Fitting a minibinder to a DUF427 domain

How does a small protein hold a surface where charged, polar and greasy groups lie side by side? Covering a polar group costs it the company of water, so a binder must offer something in exchange while also matching the shape nearby. That is the problem posed by this site, built mostly of strands and loops, on a DUF427 domain-containing protein from Burkholderiaceae.

The target sequence is: MRAVAFSFPAPGLTPPEGETMSDAADPRLEIVPNRHRVRVIHRGITYADSHGALTVREAGLPDIHYLPRGDVNMRRLVKSGVTSACPFRGQAVHFDLQTEDGVIENAAWSYEEPKEAAAVLAHYVAFDVARVDSLVETS

The starting binder, of 66 residues, is: EEKVISNRGLSEREKILRRLRRYADGFEGILDPEGSEGMSDEKIIKNADYFLKKMKELYEELKALQ

Folding the sequences together gives this model.
Amino acid sequence: MRAVAFSFPAPGLTPPEGETMSDAADPRLEIVPNRHRVRVIHRGITYADSHGALTVREAGLPDIHYLPRGDVNMRRLVKSGVTSACPFRGQAVHFDLQTEDGVIENAAWSYEEPKEAAAVLAHYVAFDVARVDSLVETS
Amino acid sequence: EEKVISNRGLSEREKILRRLRRYADGFEGILDPEGSEGMSDEKIIKNADYFLKKMKELYEELKALQ
Repeated sequence: MRAVAFSFPAPGLTPPEGETMSDAADPRLEIVPNRHRVRVIHRGITYADSHGALTVREAGLPDIHYLPRGDVNMRRLVKSGVTSACPFRGQAVHFDLQTEDGVIENAAWSYEEPKEAAAVLAHYVAFDVARVDSLVETS
Repeated sequence: EEKVISNRGLSEREKILRRLRRYADGFEGILDPEGSEGMSDEKIIKNADYFLKKMKELYEELKALQ
């Protein structure tokens, strides 16, 4: 599977502060297909296992891998009622992860109605890698 | 050919700092009018309160590591 760069920024579409520009969003966000098998594992249990992940790259931030819901154990994700917001991606709903050892608060999120710049993320789920044991990419 | 992003290689300090940054980003984002477009003031405040509470908890954990 070939990676397709979903670059929102092109040279010249991210003007310096103070320049007039169309309503285009700040293009420092790039979304690309992940070519690897991506698994999310906690305490030996696999909570996601996908060949269809999307990787979001944002300048100055670690990459975040988004997994299609069909490849995620959604029965272990419980909506928390927490919403976060990003001017470029839109609004994300957050989930707690129910594990055998208890609940991991705010372990995952999903954009249900992302803004146009991030439309491809609709119904994908990202995990907070600081809250689970590992995210594993294999060729 | 395996790449692993593992929480187990991070110090307790680094884990706390990463979570603190994420909640701080959440706080900033929910208060950004463009990001929170269409949300009621009540929902904005409820979510902002949540993020601020989590930041305070994590900051106290960070201080306790010394």

The binder has a short strand, then two helices joined by a loop. Each mutant is compared with the parent sequence, meaning the best design so far. All structures and binding effects here are computed, and experiments might tell a different story.

What happens with proline in place of Glu37 and arginine in place of Tyr50? The backbone of Glu37, in the binder's loop, hydrogen bonds to target Gln91, while Tyr50, on the second helix, rests against target Val82 and hydrogen bonds to Glu105. The predicted effect is strongly negative, and the mutant cannot be placed reliably on the target. Either mutation could be responsible.

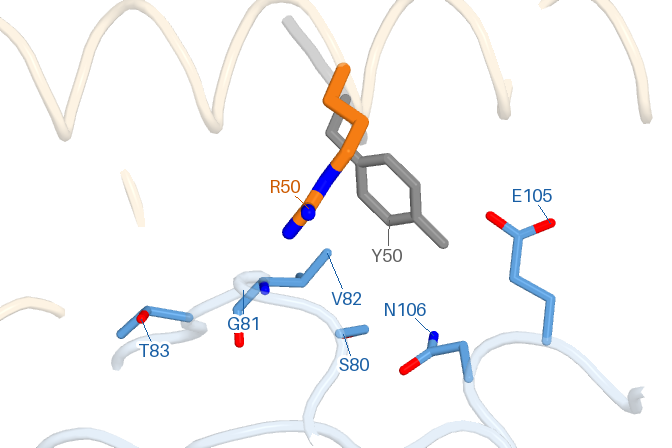
Arginine (orange) in place of Tyr50 (gray), overlaid on the parent pose, with target residues including Val82 and Glu105 in blue. In every panel, a dashed line is a polar contact in that particular model; the text counts only contacts that most of the models share.

Does arginine in place of Lys3 matter, given that this strand residue pairs its backbone with target Glu137? Predicted binding is essentially unchanged, and the parent sequence stays. Arginine keeps the pairing and adds a salt bridge to Glu137, but binder Arg8 loses its bridge to target Asp133 and binder Glu34 leaves target Pro87. The gain and losses may cancel.

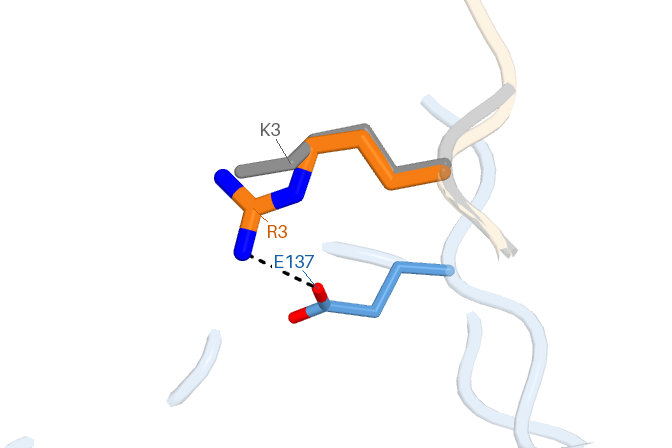
Arginine in place of Lys3, beside target Glu137.

What about methionine in place of Ile30, a first-helix residue that grazes target Thr83 and Ala85, together with isoleucine in place of Tyr50, the partner of target Val82 and Glu105? This mutant comes out far behind in the prediction, with no dependable binding arrangement. Isoleucine lacks tyrosine's hydroxyl, though its share of the loss is unknown.

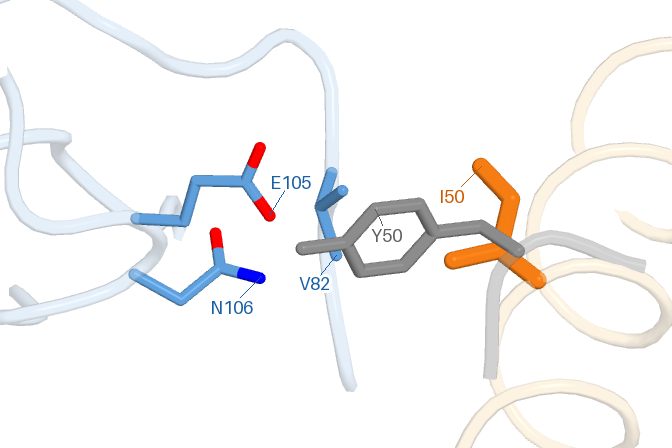
Isoleucine in place of Tyr50, with target Val82, Glu105 and Asn106.

Asn47, on the binder's second helix, lies against target Thr83 and hydrogen bonds to its backbone. How does aspartate in place of Asn47 fare? It is predicted to diminish binding greatly, and its contacts are uncertain. Aspartate has nearly the same shape but is charged and cannot donate a hydrogen bond, which suggests that the amide matters.

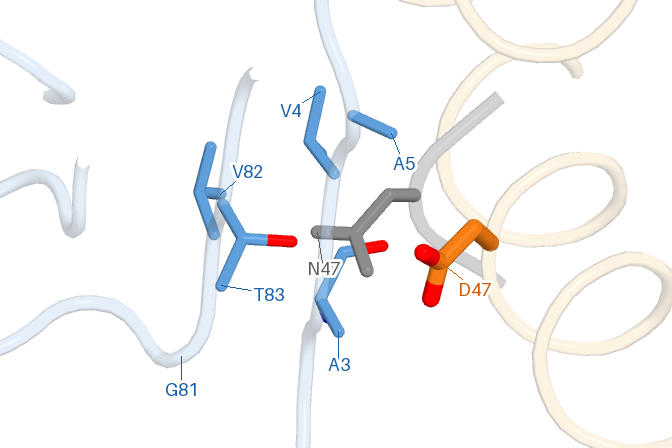
Aspartate in place of Asn47, with target Gly81, Val82 and Thr83.

And methionine in place of Tyr50, as a lone mutation facing target Val82 and Glu105? The predicted effect is large and negative, leaving no trustworthy pose. This time position 50 is isolated. A flexible, greasy chain apparently cannot stand in for a ring tipped with a hydroxyl.

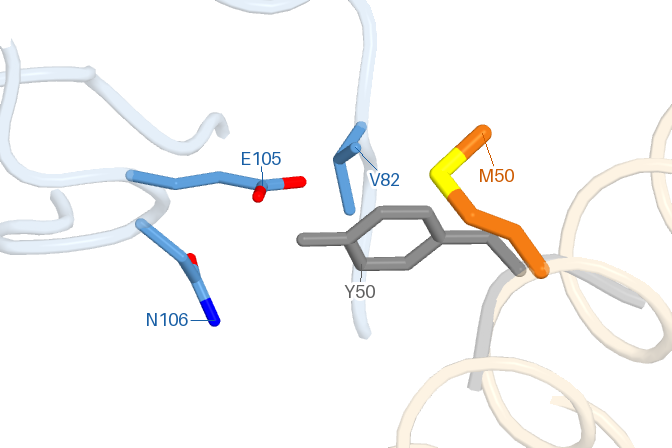
Methionine in place of Tyr50, overlaid on the parent pose near target Val82 and Glu105.

Binder Gly35, in the loop, hydrogen bonds through its backbone to target Gln91. What follows from aspartate in place of Gly35? The mutant falls far behind in the prediction, with its placement unresolved. Glycine permits backbone angles that other residues resist, and the loop may need them.

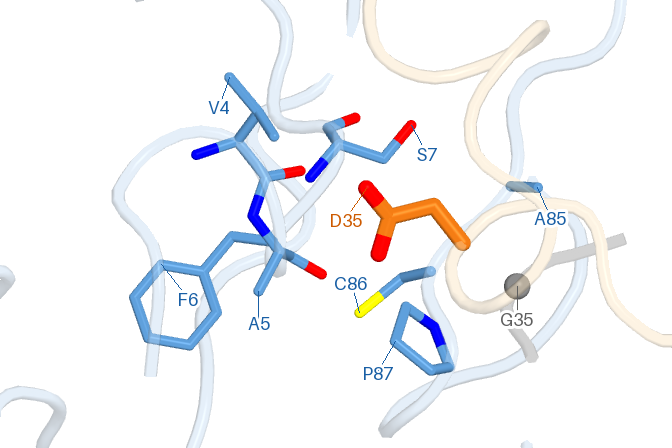
Aspartate in place of Gly35, with target Ala85, Cys86 and Pro87.

Suppose we have tryptophan in place of Ile30, which just reaches target Thr83 and Ala85, and leucine in place of Tyr50, which meets target Val82 and Glu105. Which way does it go? The pair is predicted to diminish binding sharply, and no credible complex emerges. Losing tyrosine could be enough, so we learn little about tryptophan.

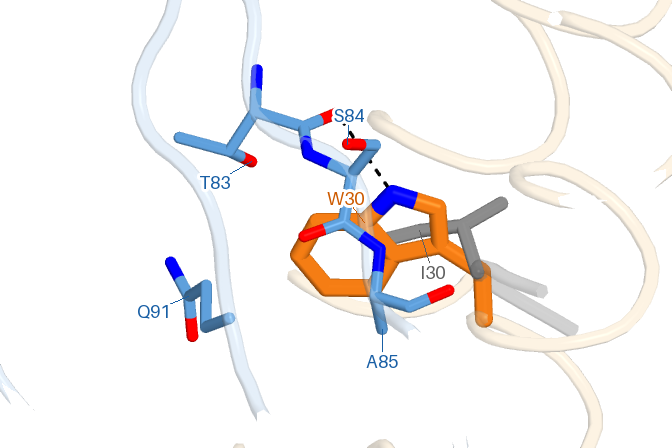
Tryptophan in place of Ile30, with target Thr83, Ser84, Ala85 and Gln91.

Arg21, on the binder's first helix, has no consistent target contact. What would you expect of lysine in place of Arg21? Although the charge is preserved, the predicted effect is strongly negative and the pose is unreliable. The parent's contacts do not explain this.

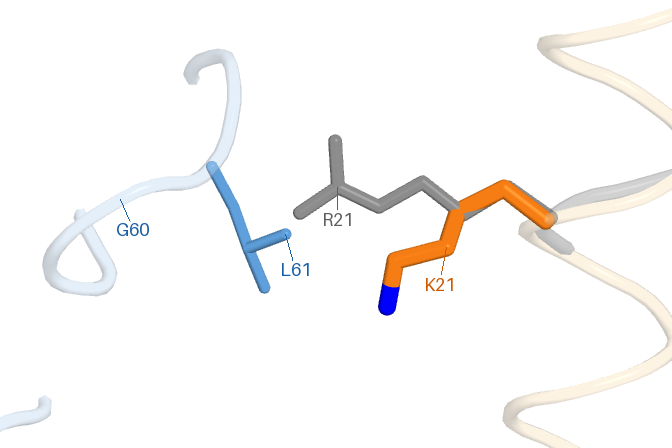
Lysine in place of Arg21, overlaid on the parent pose near target Gly60 and Leu61.

How about glutamine in place of Ser36, a loop residue that only brushes target Ala85 and Gln91? It comes out far behind in the prediction, without a settled position on the target. Perhaps the longer side chain disturbs the loop, but such faint contacts offer little evidence.

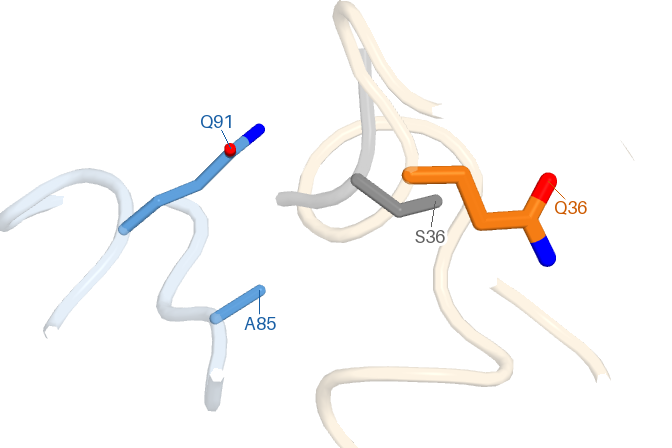
Glutamine in place of Ser36, overlaid on the parent pose near target Ala85 and Gln91.

What does lysine in place of Asn47 do, where the asparagine bonds to the backbone of target Thr83? It is predicted to diminish binding greatly, and no contacts can be assigned with confidence. Lysine can donate hydrogen bonds, but its charged tip probably sits too far out to copy the amide.

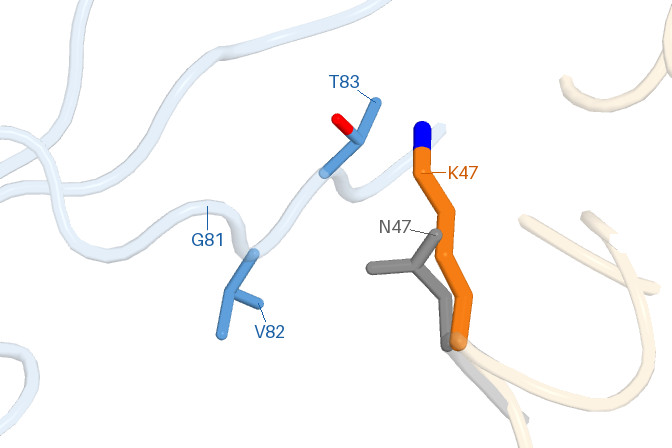
Lysine in place of Asn47, overlaid on the parent pose near target Val82 and Thr83.

Neither binder Leu10, in the loop after the strand, nor Asp25, on the first helix, touches the target consistently. What comes of phenylalanine in place of Leu10 with serine in place of Asp25? The mutant comes out ahead in the prediction and becomes the parent sequence. Phe10 settles against target Val129, while Ser25 has no lasting contact. Binder Ile5 moves from Val129 to target Glu137, binder Glu2 leaves target Val136, and binder Glu1 loses its backbone bond to target Ser139. Covering valine with a ring is a plausible benefit, but neither mutation is tested alone.

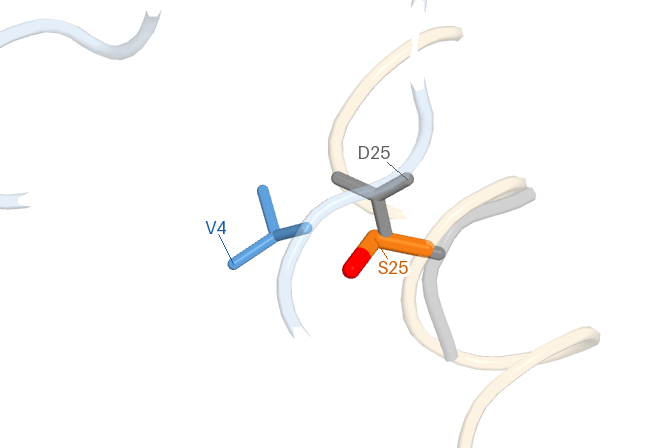
Serine in place of Asp25, with target Val4.

Now consider glutamine in place of Glu37, whose backbone bonds to target Gln91, and threonine in place of Lys43, which leans on target Thr83 from the second helix. What is the result? The predicted effect is heavily negative, with no clear docking. Removing the charges or shortening the side chain at 43 might each contribute.

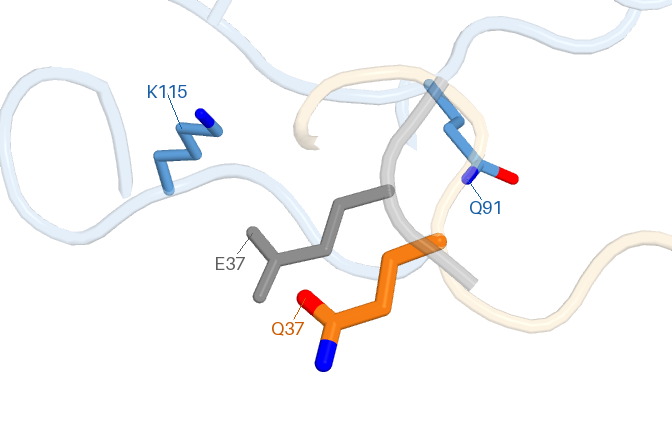
Glutamine in place of Glu37, with target Gln91 and Lys115.

What of leucine in place of Ile30, by itself, where isoleucine skims target Thr83 and Ala85? It is predicted to boost binding and joins the parent sequence. Leu30 nestles against target Ser84 and Ala85. Binder Glu37 also gains a salt bridge to target Lys115, while binder Met39 leaves target Thr83. The two side chains are isomers, so moving the branch outward probably improves the fit.

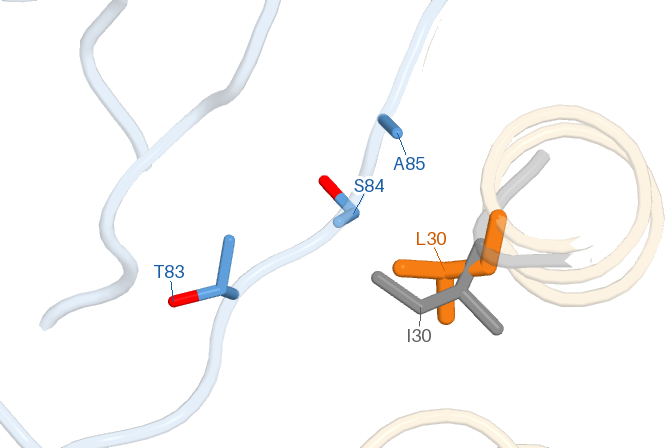
Leucine in place of Ile30, with target Thr83, Ser84 and Ala85.

How does tyrosine in place of Asn47 compare, exchanging the amide at target Thr83 for a ring? The mutant lands far behind in the prediction, and its bound arrangement is doubtful. Like lysine, tyrosine likely has an unsuitable reach for that backbone hydrogen bond.

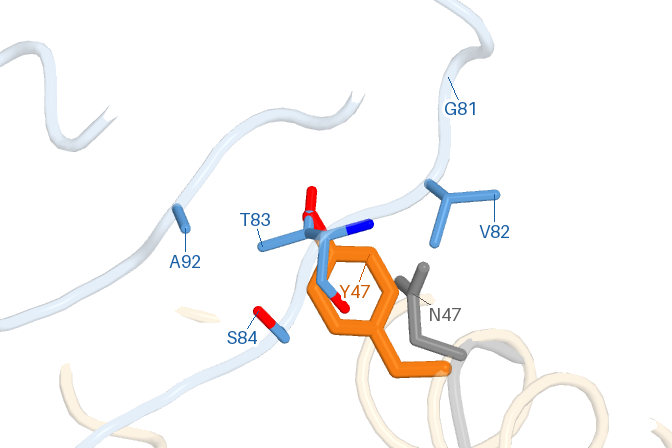
Tyrosine in place of Asn47, overlaid on the parent pose near target Val82, Thr83 and Ser84.

Ser6, on the binder's strand, lies against target Glu137, with backbone pairing and side-chain hydrogen bonding. Arg19, on the first helix, touches target Ala130 and the like-charged Arg131. What happens with histidine in place of Ser6 and glutamate in place of Arg19? The predicted effect is strongly negative. His6 has no stable target contact. Glu19 keeps its neighbors and forms a salt bridge with Arg131, but sits near the target's negative Asp128. Lost strand pairing, new repulsion or both may outweigh the bridge.

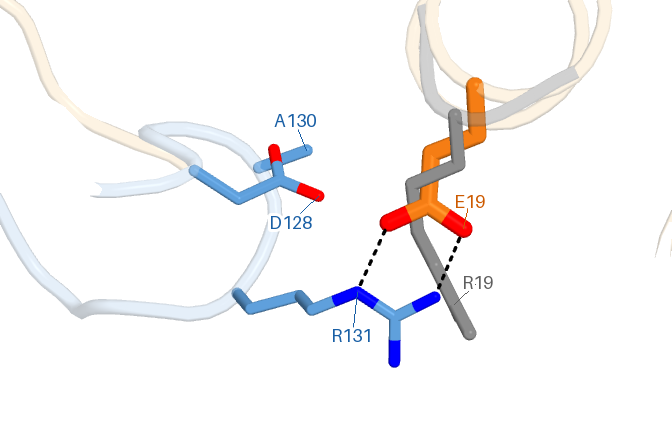
Glutamate in place of Arg19, with target Asp128, Ala130 and Arg131.

Where does serine in place of Gly35 leave us, at the loop's backbone link to target Gln91? It is predicted to diminish binding by a wide margin. Ser35 instead meets target Ala85, Cys86 and Pro87, while binder Leu30 loses Ala85 and binder Asp32 and Glu34 lose Pro87. Taken with aspartate, this suggests that even a small side chain rearranges the loop.

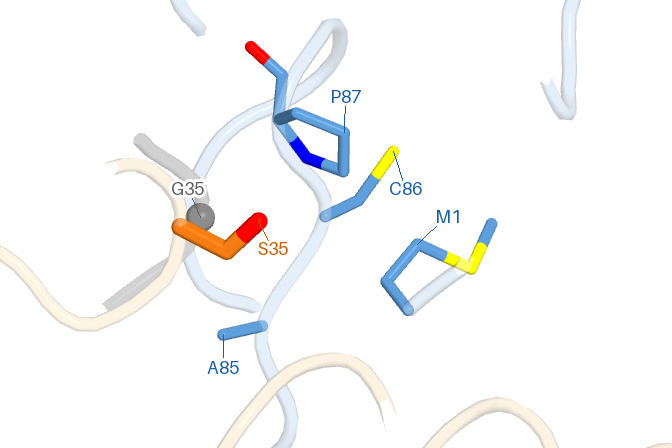
Serine in place of Gly35, with target Ala85, Cys86 and Pro87.

And glycine in place of Asn47, removing the side chain that bonds to target Thr83? This mutant comes out behind in the prediction, though by less than the other replacements here. Gly47 hardly reaches target Val82 and Thr83, and the binder shifts. Its Arg21, Tyr23 and Met39 gain contacts with target Gly60, Asp128 and Thr83 respectively, while its N-terminal stretch loses contacts with target Thr138 and Ser139. The amide seems to help fix the binder's position.

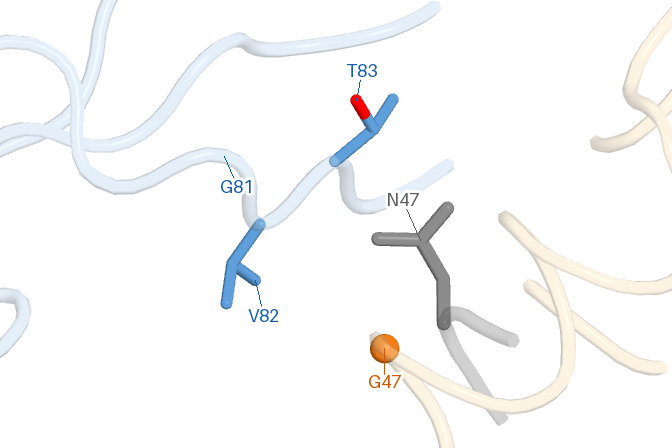
Glycine in place of Asn47, with target Gly81, Val82 and Thr83.

Lys15, on the binder's first helix, rests on target Ala130. What does threonine in place of Lys15 bring? The predicted effect is large and negative. Threonine scarcely reaches Ala130, and binder Glu2 gives up its salt bridge to target Arg37 and its hold on Thr138, touching Val136 instead. Lysine's length may be needed, and threonine also tends to suit helices poorly.

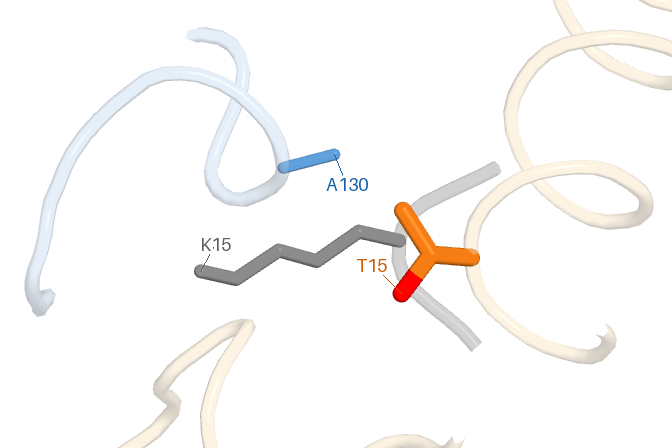
Threonine in place of Lys15, beside target Ala130.

Gly26, on the same helix, makes only glancing contact with target Ser84 and Ala85. What would you expect of phenylalanine in place of Gly26? It is predicted to boost binding and is kept. The ring lies against target Ser84, His94 and Trp109. Binder Phe51 now reaches His94 too, and binder Glu34 gains a salt bridge to target Arg2. The ring probably fills space that glycine left empty beside the target's aromatic side chains.

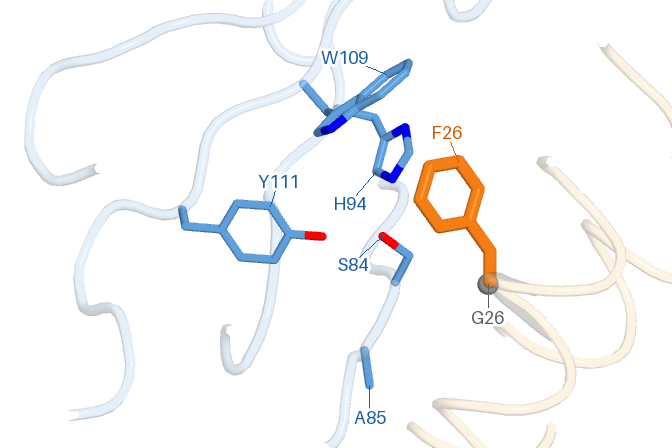
Phenylalanine in place of Gly26, with target Ser84, Ala85, His94, Trp109 and Tyr111.

The best design therefore carries Phe10, Ser25, Phe26 and Leu30. It comes out far ahead of the start in the prediction, with a confidently modelled interface.

Its sequence is: EEKVISNRGFSEREKILRRLRRYASFFEGLLDPEGSEGMSDEKIIKNADYFLKKMKELYEELKALQ

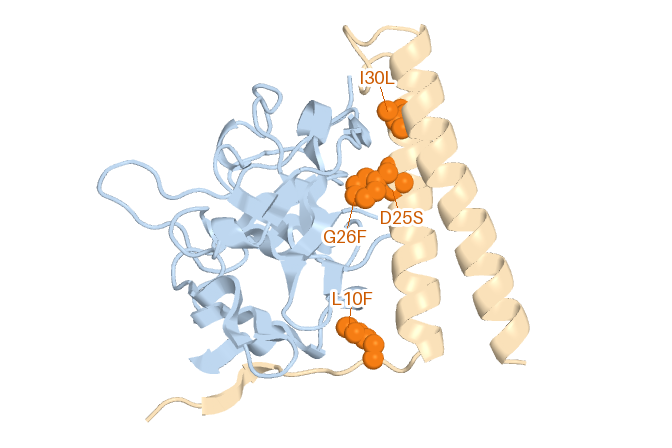
The whole final complex, with the target pale blue, the binder pale orange and side chains that differ from the start as orange spheres.

What, then, does this target want? The predictions favor a binder strand paired with target Glu137 and Ser139, supported by an acidic Glu2 facing target Arg37 and Arg39. They favor well-fitted hydrophobic side chains on the first helix: an aromatic ring at 26 against target His94 and Trp109, and leucine at 30 against target Ser84 and Ala85. Binder Phe10 over target Val129 is favored too, though only tested alongside Ser25.

Around these, the predictions favor keeping the binder's short amide at 47 for the backbone of target Thr83, tyrosine at 50 for target Val82 and Glu105, a long lysine at 15 for target Ala130, and glycine at 35 in the loop. They argue against glutamine at 36 and even lysine at 21, where the final design's arginine bonds to the backbone of target Gly60. Nor do they reward a new salt bridge that arrives at the expense of strand pairing. The predicted gains come with added packing that leaves the polar anchors on the second helix in place.